# Side-chain changes in a minibinder against an archaeal response regulator

The target, a response regulator from Archaea, has the sequence: MIEKKRILVVDDDPDILSSLKSILEFKGYMVDTAVNGREAIEKSKSEYYNLALLDIKLPDMEGTDLLTKIHRTTPKMMKVMLTGYPSLENAVKSLNLGADAYIMKPVKPEVLLKTIEEKLREQSEIESMSEEKVREWMETRLKKIRVEG

The starting design is a minibinder of 84 residues: NDDGELIVTVEVPKEEFNSFENVINLQIDMKKLVKRIYGDSVRRLELSIVYDDTGEEIARFFYDKDKDKVDVEFIIDSLYDVLN

Predicted structure:
Amino acid sequence: MIEKKRILVVDDDPDILSSLKSILEFKGYMVDTAVNGREAIEKSKSEYYNLALLDIKLPDMEGTDLLTKIHRTTPKMMKVMLTGYPSLENAVKSLNLGADAYIMKPVKPEVLLKTIEEKLREQSEIESMSEEKVREWMETRLKKIRVEG
Amino acid sequence: NDDGELIVTVEVPKEEFNSFENVINLQIDMKKLVKRIYGDSVRRLELSIVYDDTGEEIARFFYDKDKDKVDVEFIIDSLYDVLN
Repeated sequence: MIEKKRILVVDDDPDILSSLKSILEFKGYMVDTAVNGREAIEKSKSEYYNLALLDIKLPDMEGTDLLTKIHRTTPKMMKVMLTGYPSLENAVKSLNLGADAYIMKPVKPEVLLKTIEEKLREQSEIESMSEEKVREWMETRLKKIRVEG
Repeated sequence: NDDGELIVTVEVPKEEFNSFENVINLQIDMKKLVKRIYGDSVRRLELSIVYDDTGEEIARFFYDKDKDKVDVEFIIDSLYDVLN
């Protein structure tokens, strides 16, 4: 039996959690929710999640702090940041702390689902690919990459 | 390349990379790619993102391995202004 992918959704707004859970479960994902950073950390210790959706604004910590505090797993859990308060500061912090994607609220279901599918595929495929295959994969999304140095 | 400096220019379609979100996500992806291909031999990375039709630079990212930090310069203010 092929095991379904499991997603952790972290947001302090119960309506957002319910909506995202419904969308993701309809697509066949197993979904758990957390209402704050501490709950997310505890759940990450007791269950493996392929991907987490992390709100930057949480009641007990910044979601960017959660990037460093969430339980580390093998294979590495993909971490997607959601924010209703985008800023250069929190985007750069997310990048520097190892976020795998950054999405602005309000969340368009199409964009969310596409991002999740891409990051889950990356989790299983790109990290095992050769250097040439990784470059080719990126070039299907981009017309040209020029390297100098 | 003698000092581990790498300069990368990425050409992107304007219709797909006209938002702050898409530019940030491209930088996340490119940082991973460079680390995978070049590993720890790269000490400094400059990444320039340009539109493929005009060559107009839209953002520039600077990574310094010793500080383990990315600094960002958005060249096109309209992308930055959508942050509100």

The site spans a largely hydrophobic target helix (L88, A91, V92, L95), a strand (A101 to M104), charged and nonpolar helical positions from K119 to M138, and the C-terminal tail. The binder initially sets its first helix against the target's strand and helices, its first strand along the tail, and its fourth strand beside L88 to N96.

Both structures and outcomes are computed, so every shift in binding is a prediction rather than a measurement. Each candidate is built from the best design so far, the incumbent, and compared with it.

## The tail and the central patch

The first candidate, I7→T/K31→H, is predicted to bind better and becomes the incumbent. Binder position 7 keeps its backbone hydrogen bond to target E148, and threonine, a small polar residue well suited to strands, now also rests against that glutamate. In the first helix, H31 gives up the lysine's contact with target L95. Neither change can be credited alone.

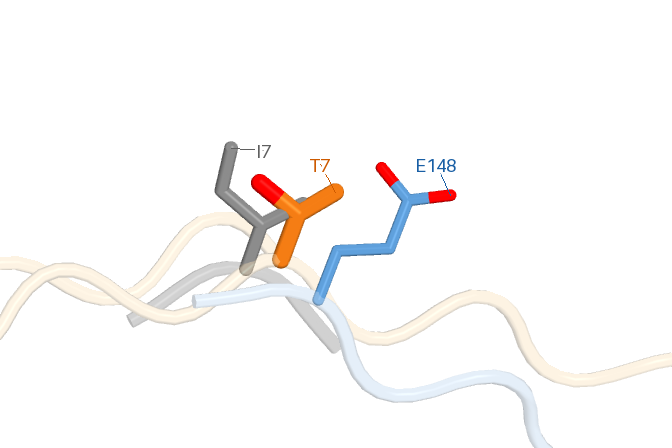
I7→T beside target E148, with the old side chain in gray, the new one in orange and the target in blue. Here and below, any dashes link polar atoms that lie close in one sampled model; the discussion ignores those that don't recur across predictions.

E21→I/V82→G ranks higher, and both changes are carried forward. Binder E21 touches target I103 and M104 and hydrogen-bonds to the M104 backbone; isoleucine instead lies against P86, Y102 and M104. Nonpolar contact may compensate for the lost bond, although G82, which no longer reaches M104 from the binder's second helix, could also contribute.

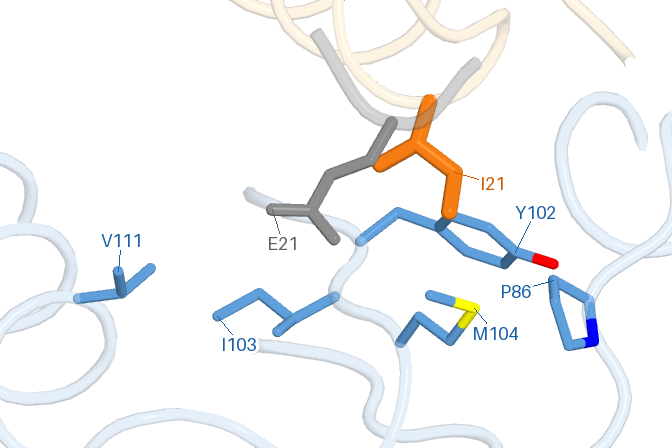
E21→I among target P86, Y102, I103 and M104.

E46→K/V70→A is predicted to weaken binding and is discarded. In the binder's fourth strand, alanine preserves the backbone hydrogen bond to target N96 but lacks valine's contact with L95. Binder position 46 reverses its charge without engaging the target in either form. The contacts do not establish which change is responsible.

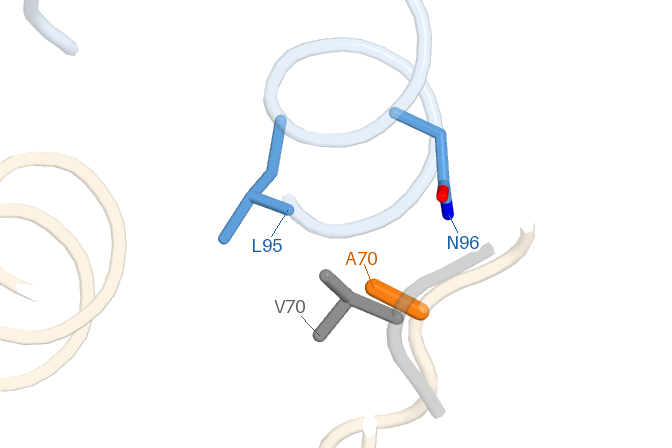
V70→A next to target L95 and N96.

I21→Q/F74→I ranks lower than the incumbent. Glutamine exchanges contacts with target P86 and Y102 for I103 and a hydrogen bond to the M104 backbone. Binder I74 reaches target L88, which F74 does not steadily do in the incumbent, but neighbouring I75 lets go of it. With gains and losses so mixed, the cause is unclear.

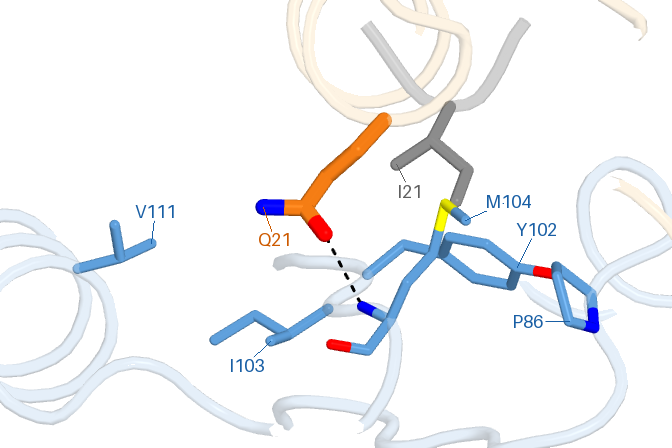
I21→Q with target P86, Y102, I103 and M104.

D2→E/V72→A is expected to reduce affinity. Binder position 2 loses a marginal contact with target G149. V72 only grazes target L88 and V92, whereas alanine settles against L88; meanwhile binder I24 and I75 part from target L95 and L88, respectively. The smaller side chain may alter how the fourth strand sits on the target helix.

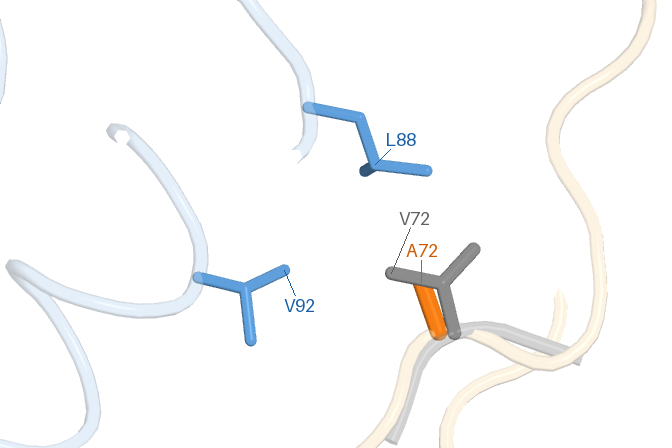
V72→A facing target L88 and V92.

## Along the binder's first helix

M30→Y/R36→W/N84→H is predicted to destabilize the complex. Binder M30 lies against L142 and I145 of the target tail, and tyrosine holds neither. W36 still meets target I126 and V134 but lacks arginine's hydrogen bonds to the I126 and E127 backbone. Binder position 84 stays unengaged. Long, flexible side chains plausibly fit positions 30 and 36 better than rigid rings, though the effects are not separated.

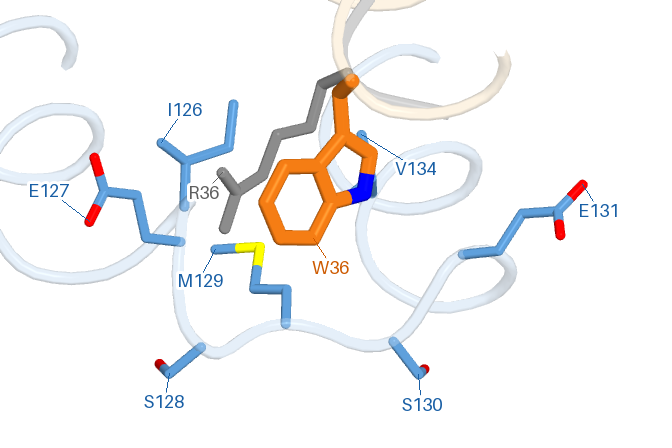
R36→W near target I126, E127, M129 and V134.

T9→E/I24→M is predicted to bind far worse. Binder E9 retains the backbone pairing with target R146 and adds a salt bridge to it. At position 24, methionine keeps target A91 but trades L95 for V92. Compact, branched isoleucine may fit this helix face better, or glutamate may suit the binder's strand less well than threonine. Either way, an added salt bridge does not guarantee a gain.

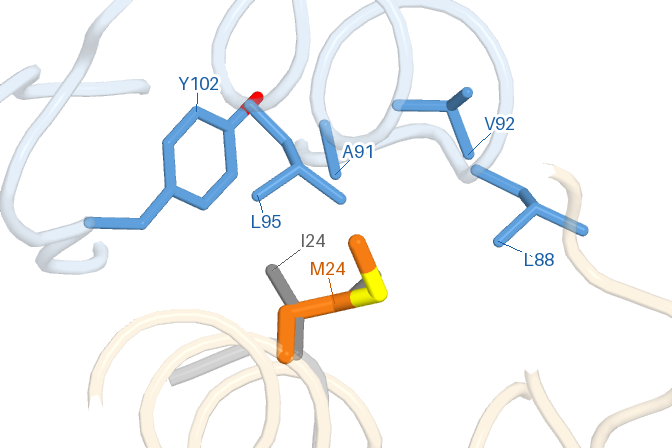
I24→M against target A91, V92 and L95.

F20→L/K69→L/Y80→E ranks far lower. The ring of binder F20 covers target P86, S87 and L88, while leucine misses P86. Binder L69 makes fuller contact with target N96 than lysine does, and position 80 only brushes L88 before and after. Losing the broad aromatic face is a reasonable suspect, but the accompanying changes also make the binder more negative.

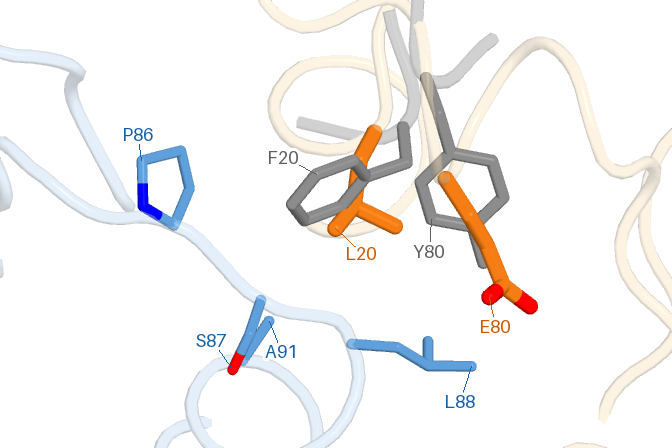
F20→L and Y80→E with target P86, S87, L88 and A91.

F20→W/Y38→L is predicted to weaken binding greatly. Tryptophan keeps the phenylalanine's partners and adds target A91 and Y102, yet binder I24, M30 and I75 lose target L95, I145 and L88, respectively. L38 also drops the tyrosine's faint contacts with target R135 and V147. The larger ring may win local contact at the expense of the wider fit.

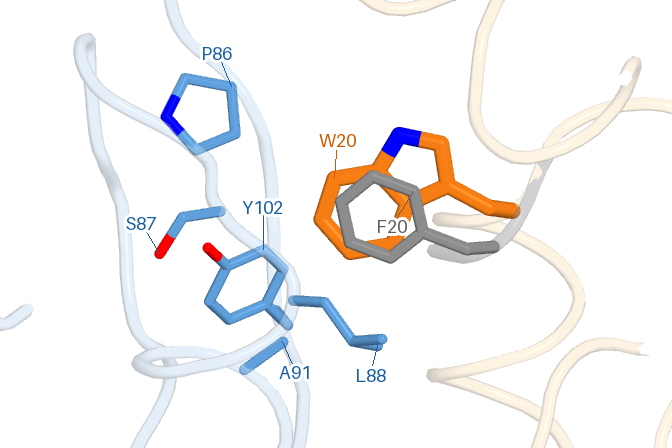
F20→W amid target P86, S87, L88, A91 and Y102.

F20→L/I37→E ranks far below the incumbent. The binder cannot be placed reliably, so its new contacts are unknown. In the incumbent, F20 sits on target P86 to L88, and I37 on V134, R135 and M138. Shrinking one and charging the other could loosen both ends of the binder helix.

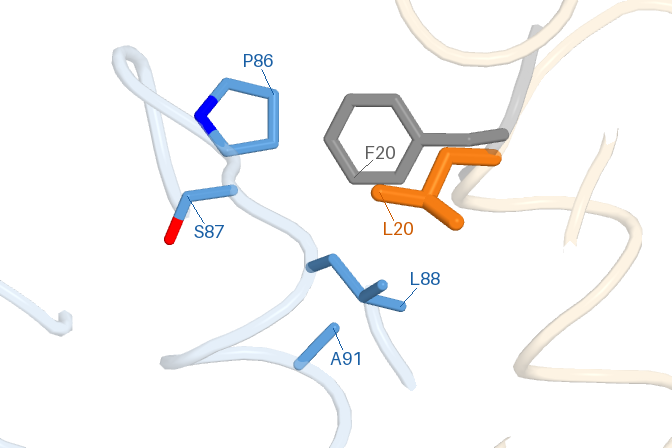
F20→L shown with target P86, S87, L88 and A91.

V8→E/D29→Y is expected to reduce affinity sharply. Again no trustworthy arrangement of the complex emerges, leaving only the old contacts as evidence. Binder D29 forms salt bridges with target K119 and R141, which neutral tyrosine cannot reproduce, while V8 lightly touches the tail from I145 to V147. Lost charge pairing, or a new charge near nonpolar tail residues, might be responsible.

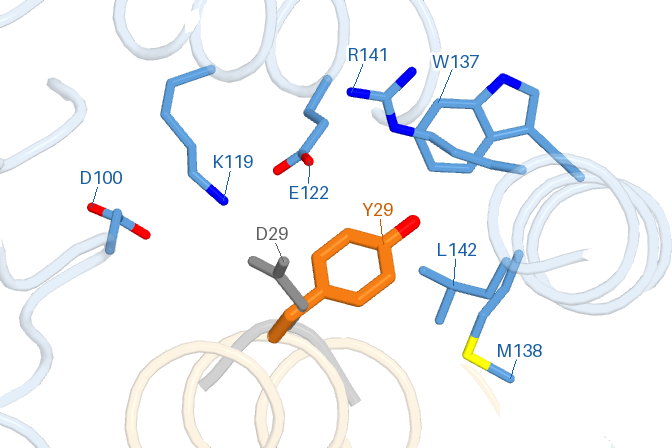
D29→Y shown with target K119, E122 and R141.

## The central patch and its polar borders

I21→Q/V70→A is predicted to strengthen binding and becomes the incumbent. Binder Q21 leaves target P86 and Y102 to touch I103 and hydrogen-bond to the M104 backbone, a natural role for an amide beside a strand. A70 keeps its backbone bond to target N96 and releases L95, whose backbone now bonds to binder H31. Binder F20 and I24 also regain target Y102.

Both changes appear earlier in lower-ranking candidates built on the same incumbent. Either their former companions, E46→K and F74→I, account for those losses, or these two changes help only together.

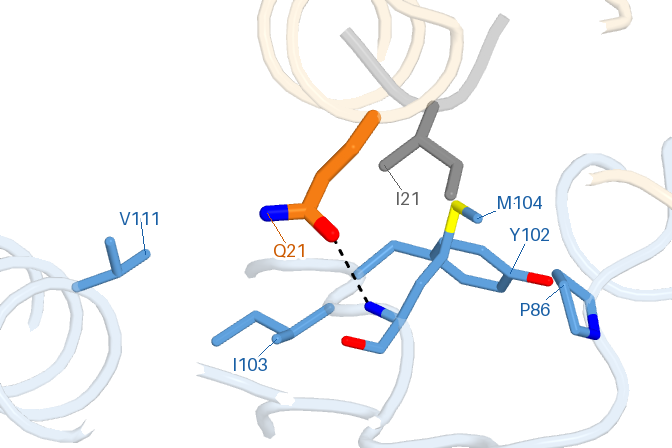
I21→Q beside target Y102, I103 and M104.

I37→E/A70→V is predicted to bind worse. Binder E37 exchanges isoleucine's packing against target V134, R135 and M138 for a salt bridge to R135, but also approaches the like-charged E131. V70 recovers target L95 as binder H31 loses it. A nonpolar residue probably suits position 37 better, although the reversion at 70 may share the cost.

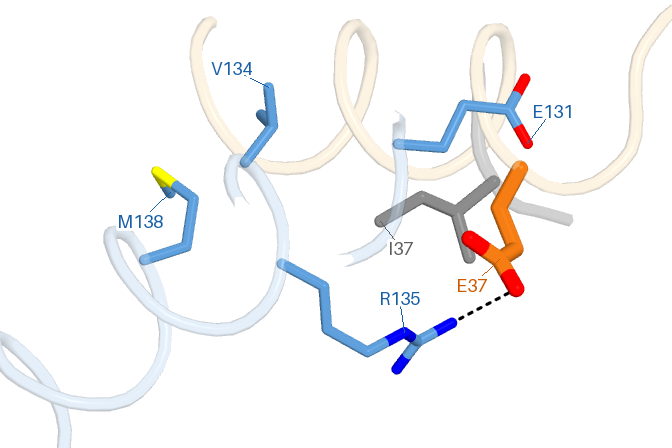
I37→E among target E131, V134, R135 and M138.

K32→E/N84→A is predicted to destabilize the complex severely. Despite the nearby target K119, binder K32 forms salt bridges with D100 and E122; glutamate forfeits them and merely skims K76. At the binder's terminus, A84 loses contact with target Y85 and a backbone hydrogen bond to P86. Charge reversal beside acidic residues is the likelier explanation, though it is not tested alone.

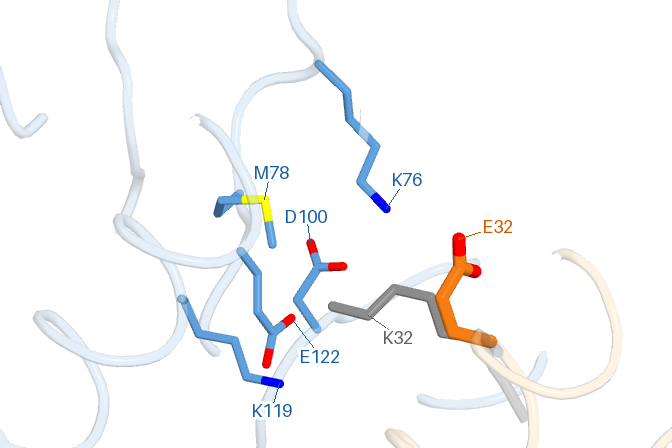
K32→E near target K76, D100, K119 and E122.

F20→P/N84→D ranks far lower. Proline abandons target L88, A91 and Y102 for M104, while D84 keeps the backbone bond to target P86 but not the contact with Y85. Lacking both an aromatic face and a backbone amide hydrogen, proline may leave the patch uncovered and distort the binder helix.

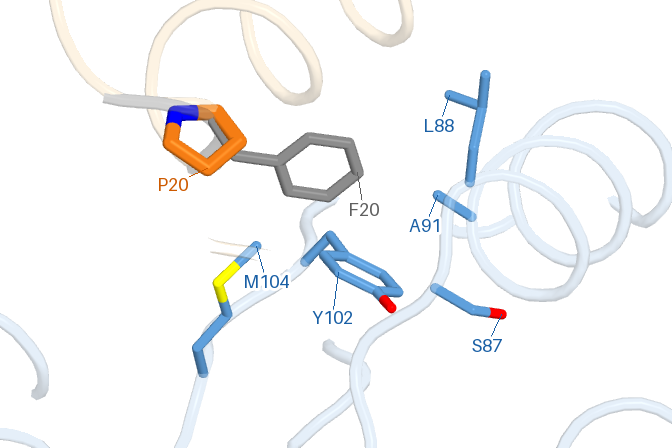
F20→P with target L88, A91, Y102 and M104.

D2→N/F17→Y/Q27→M is expected to enhance affinity and is retained. Binder loop positions 2 and 17 have no lasting target contact in either form, and position 27 remains at the fringe of target L95. Elsewhere, binder F20 gains target S87 and V72 gains L88 and V92, while E11 loses a salt bridge to R146 and M30 leaves L142. The changed residues' own contacts do not explain the improvement.

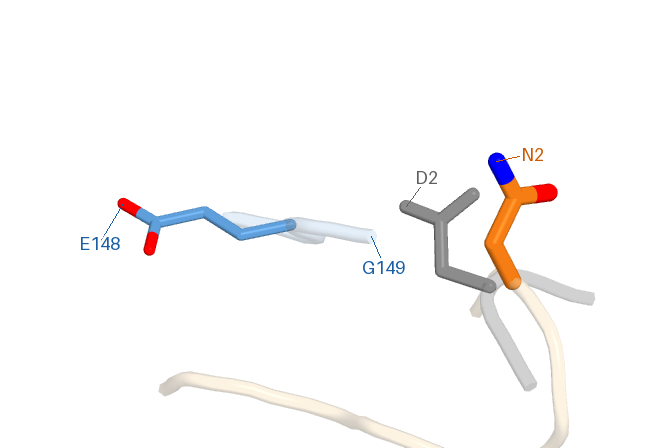
D2→N shown with target E148 and G149.

## The interface as a whole

The best design overall carries D2→N/I7→T/F17→Y/E21→Q/Q27→M/K31→H/V70→A/V82→G. It ranks far higher than the starting design, and its interface is predicted with confidence.

Its sequence is: NNDGELTVTVEVPKEEYNSFQNVINLMIDMHKLVKRIYGDSVRRLELSIVYDDTGEEIARFFYDKDKDKADVEFIIDSLYDGLN

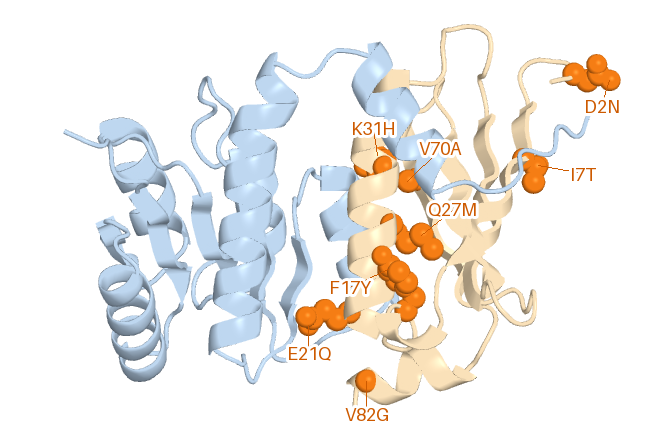
The final complex, with the target in pale blue, the binder in pale orange and side chains that differ from the start as orange spheres.

The predictions favor a binder whose first helix carries most of the interface, although every preference is inferred from combined changes. Phenylalanine at 20 and isoleucines at 24 and 28 cover the hydrophobic patch around target L88, A91, L95 and Y102. The amides of binder Q21 and N25 bond to the target strand's backbone. An acid at 29 pairs with target K119, and a base at 32 with D100 and E122. Farther along, nonpolar L33 and I37 meet the surface formed by target V134, W137 and M138, while binder R36 bonds to the M129 backbone.

The flanks add support: binder L6, T7 and V8 follow the target tail, V72 and F74 cover target L88, and L83 meets P86. A small alanine at 70, which bonds through its backbone to target N96, is favored alongside glutamine at 21.

The predictions disfavor candidates that replace binder F20 with leucine, tryptophan or proline, put methionine at 24, place bulky rings at 29, 30 or 36, or introduce an acid at 32 or 37. Preserving the helix's hydrophobic fit and existing charge pairs appears more valuable than adding bulk or a new salt bridge.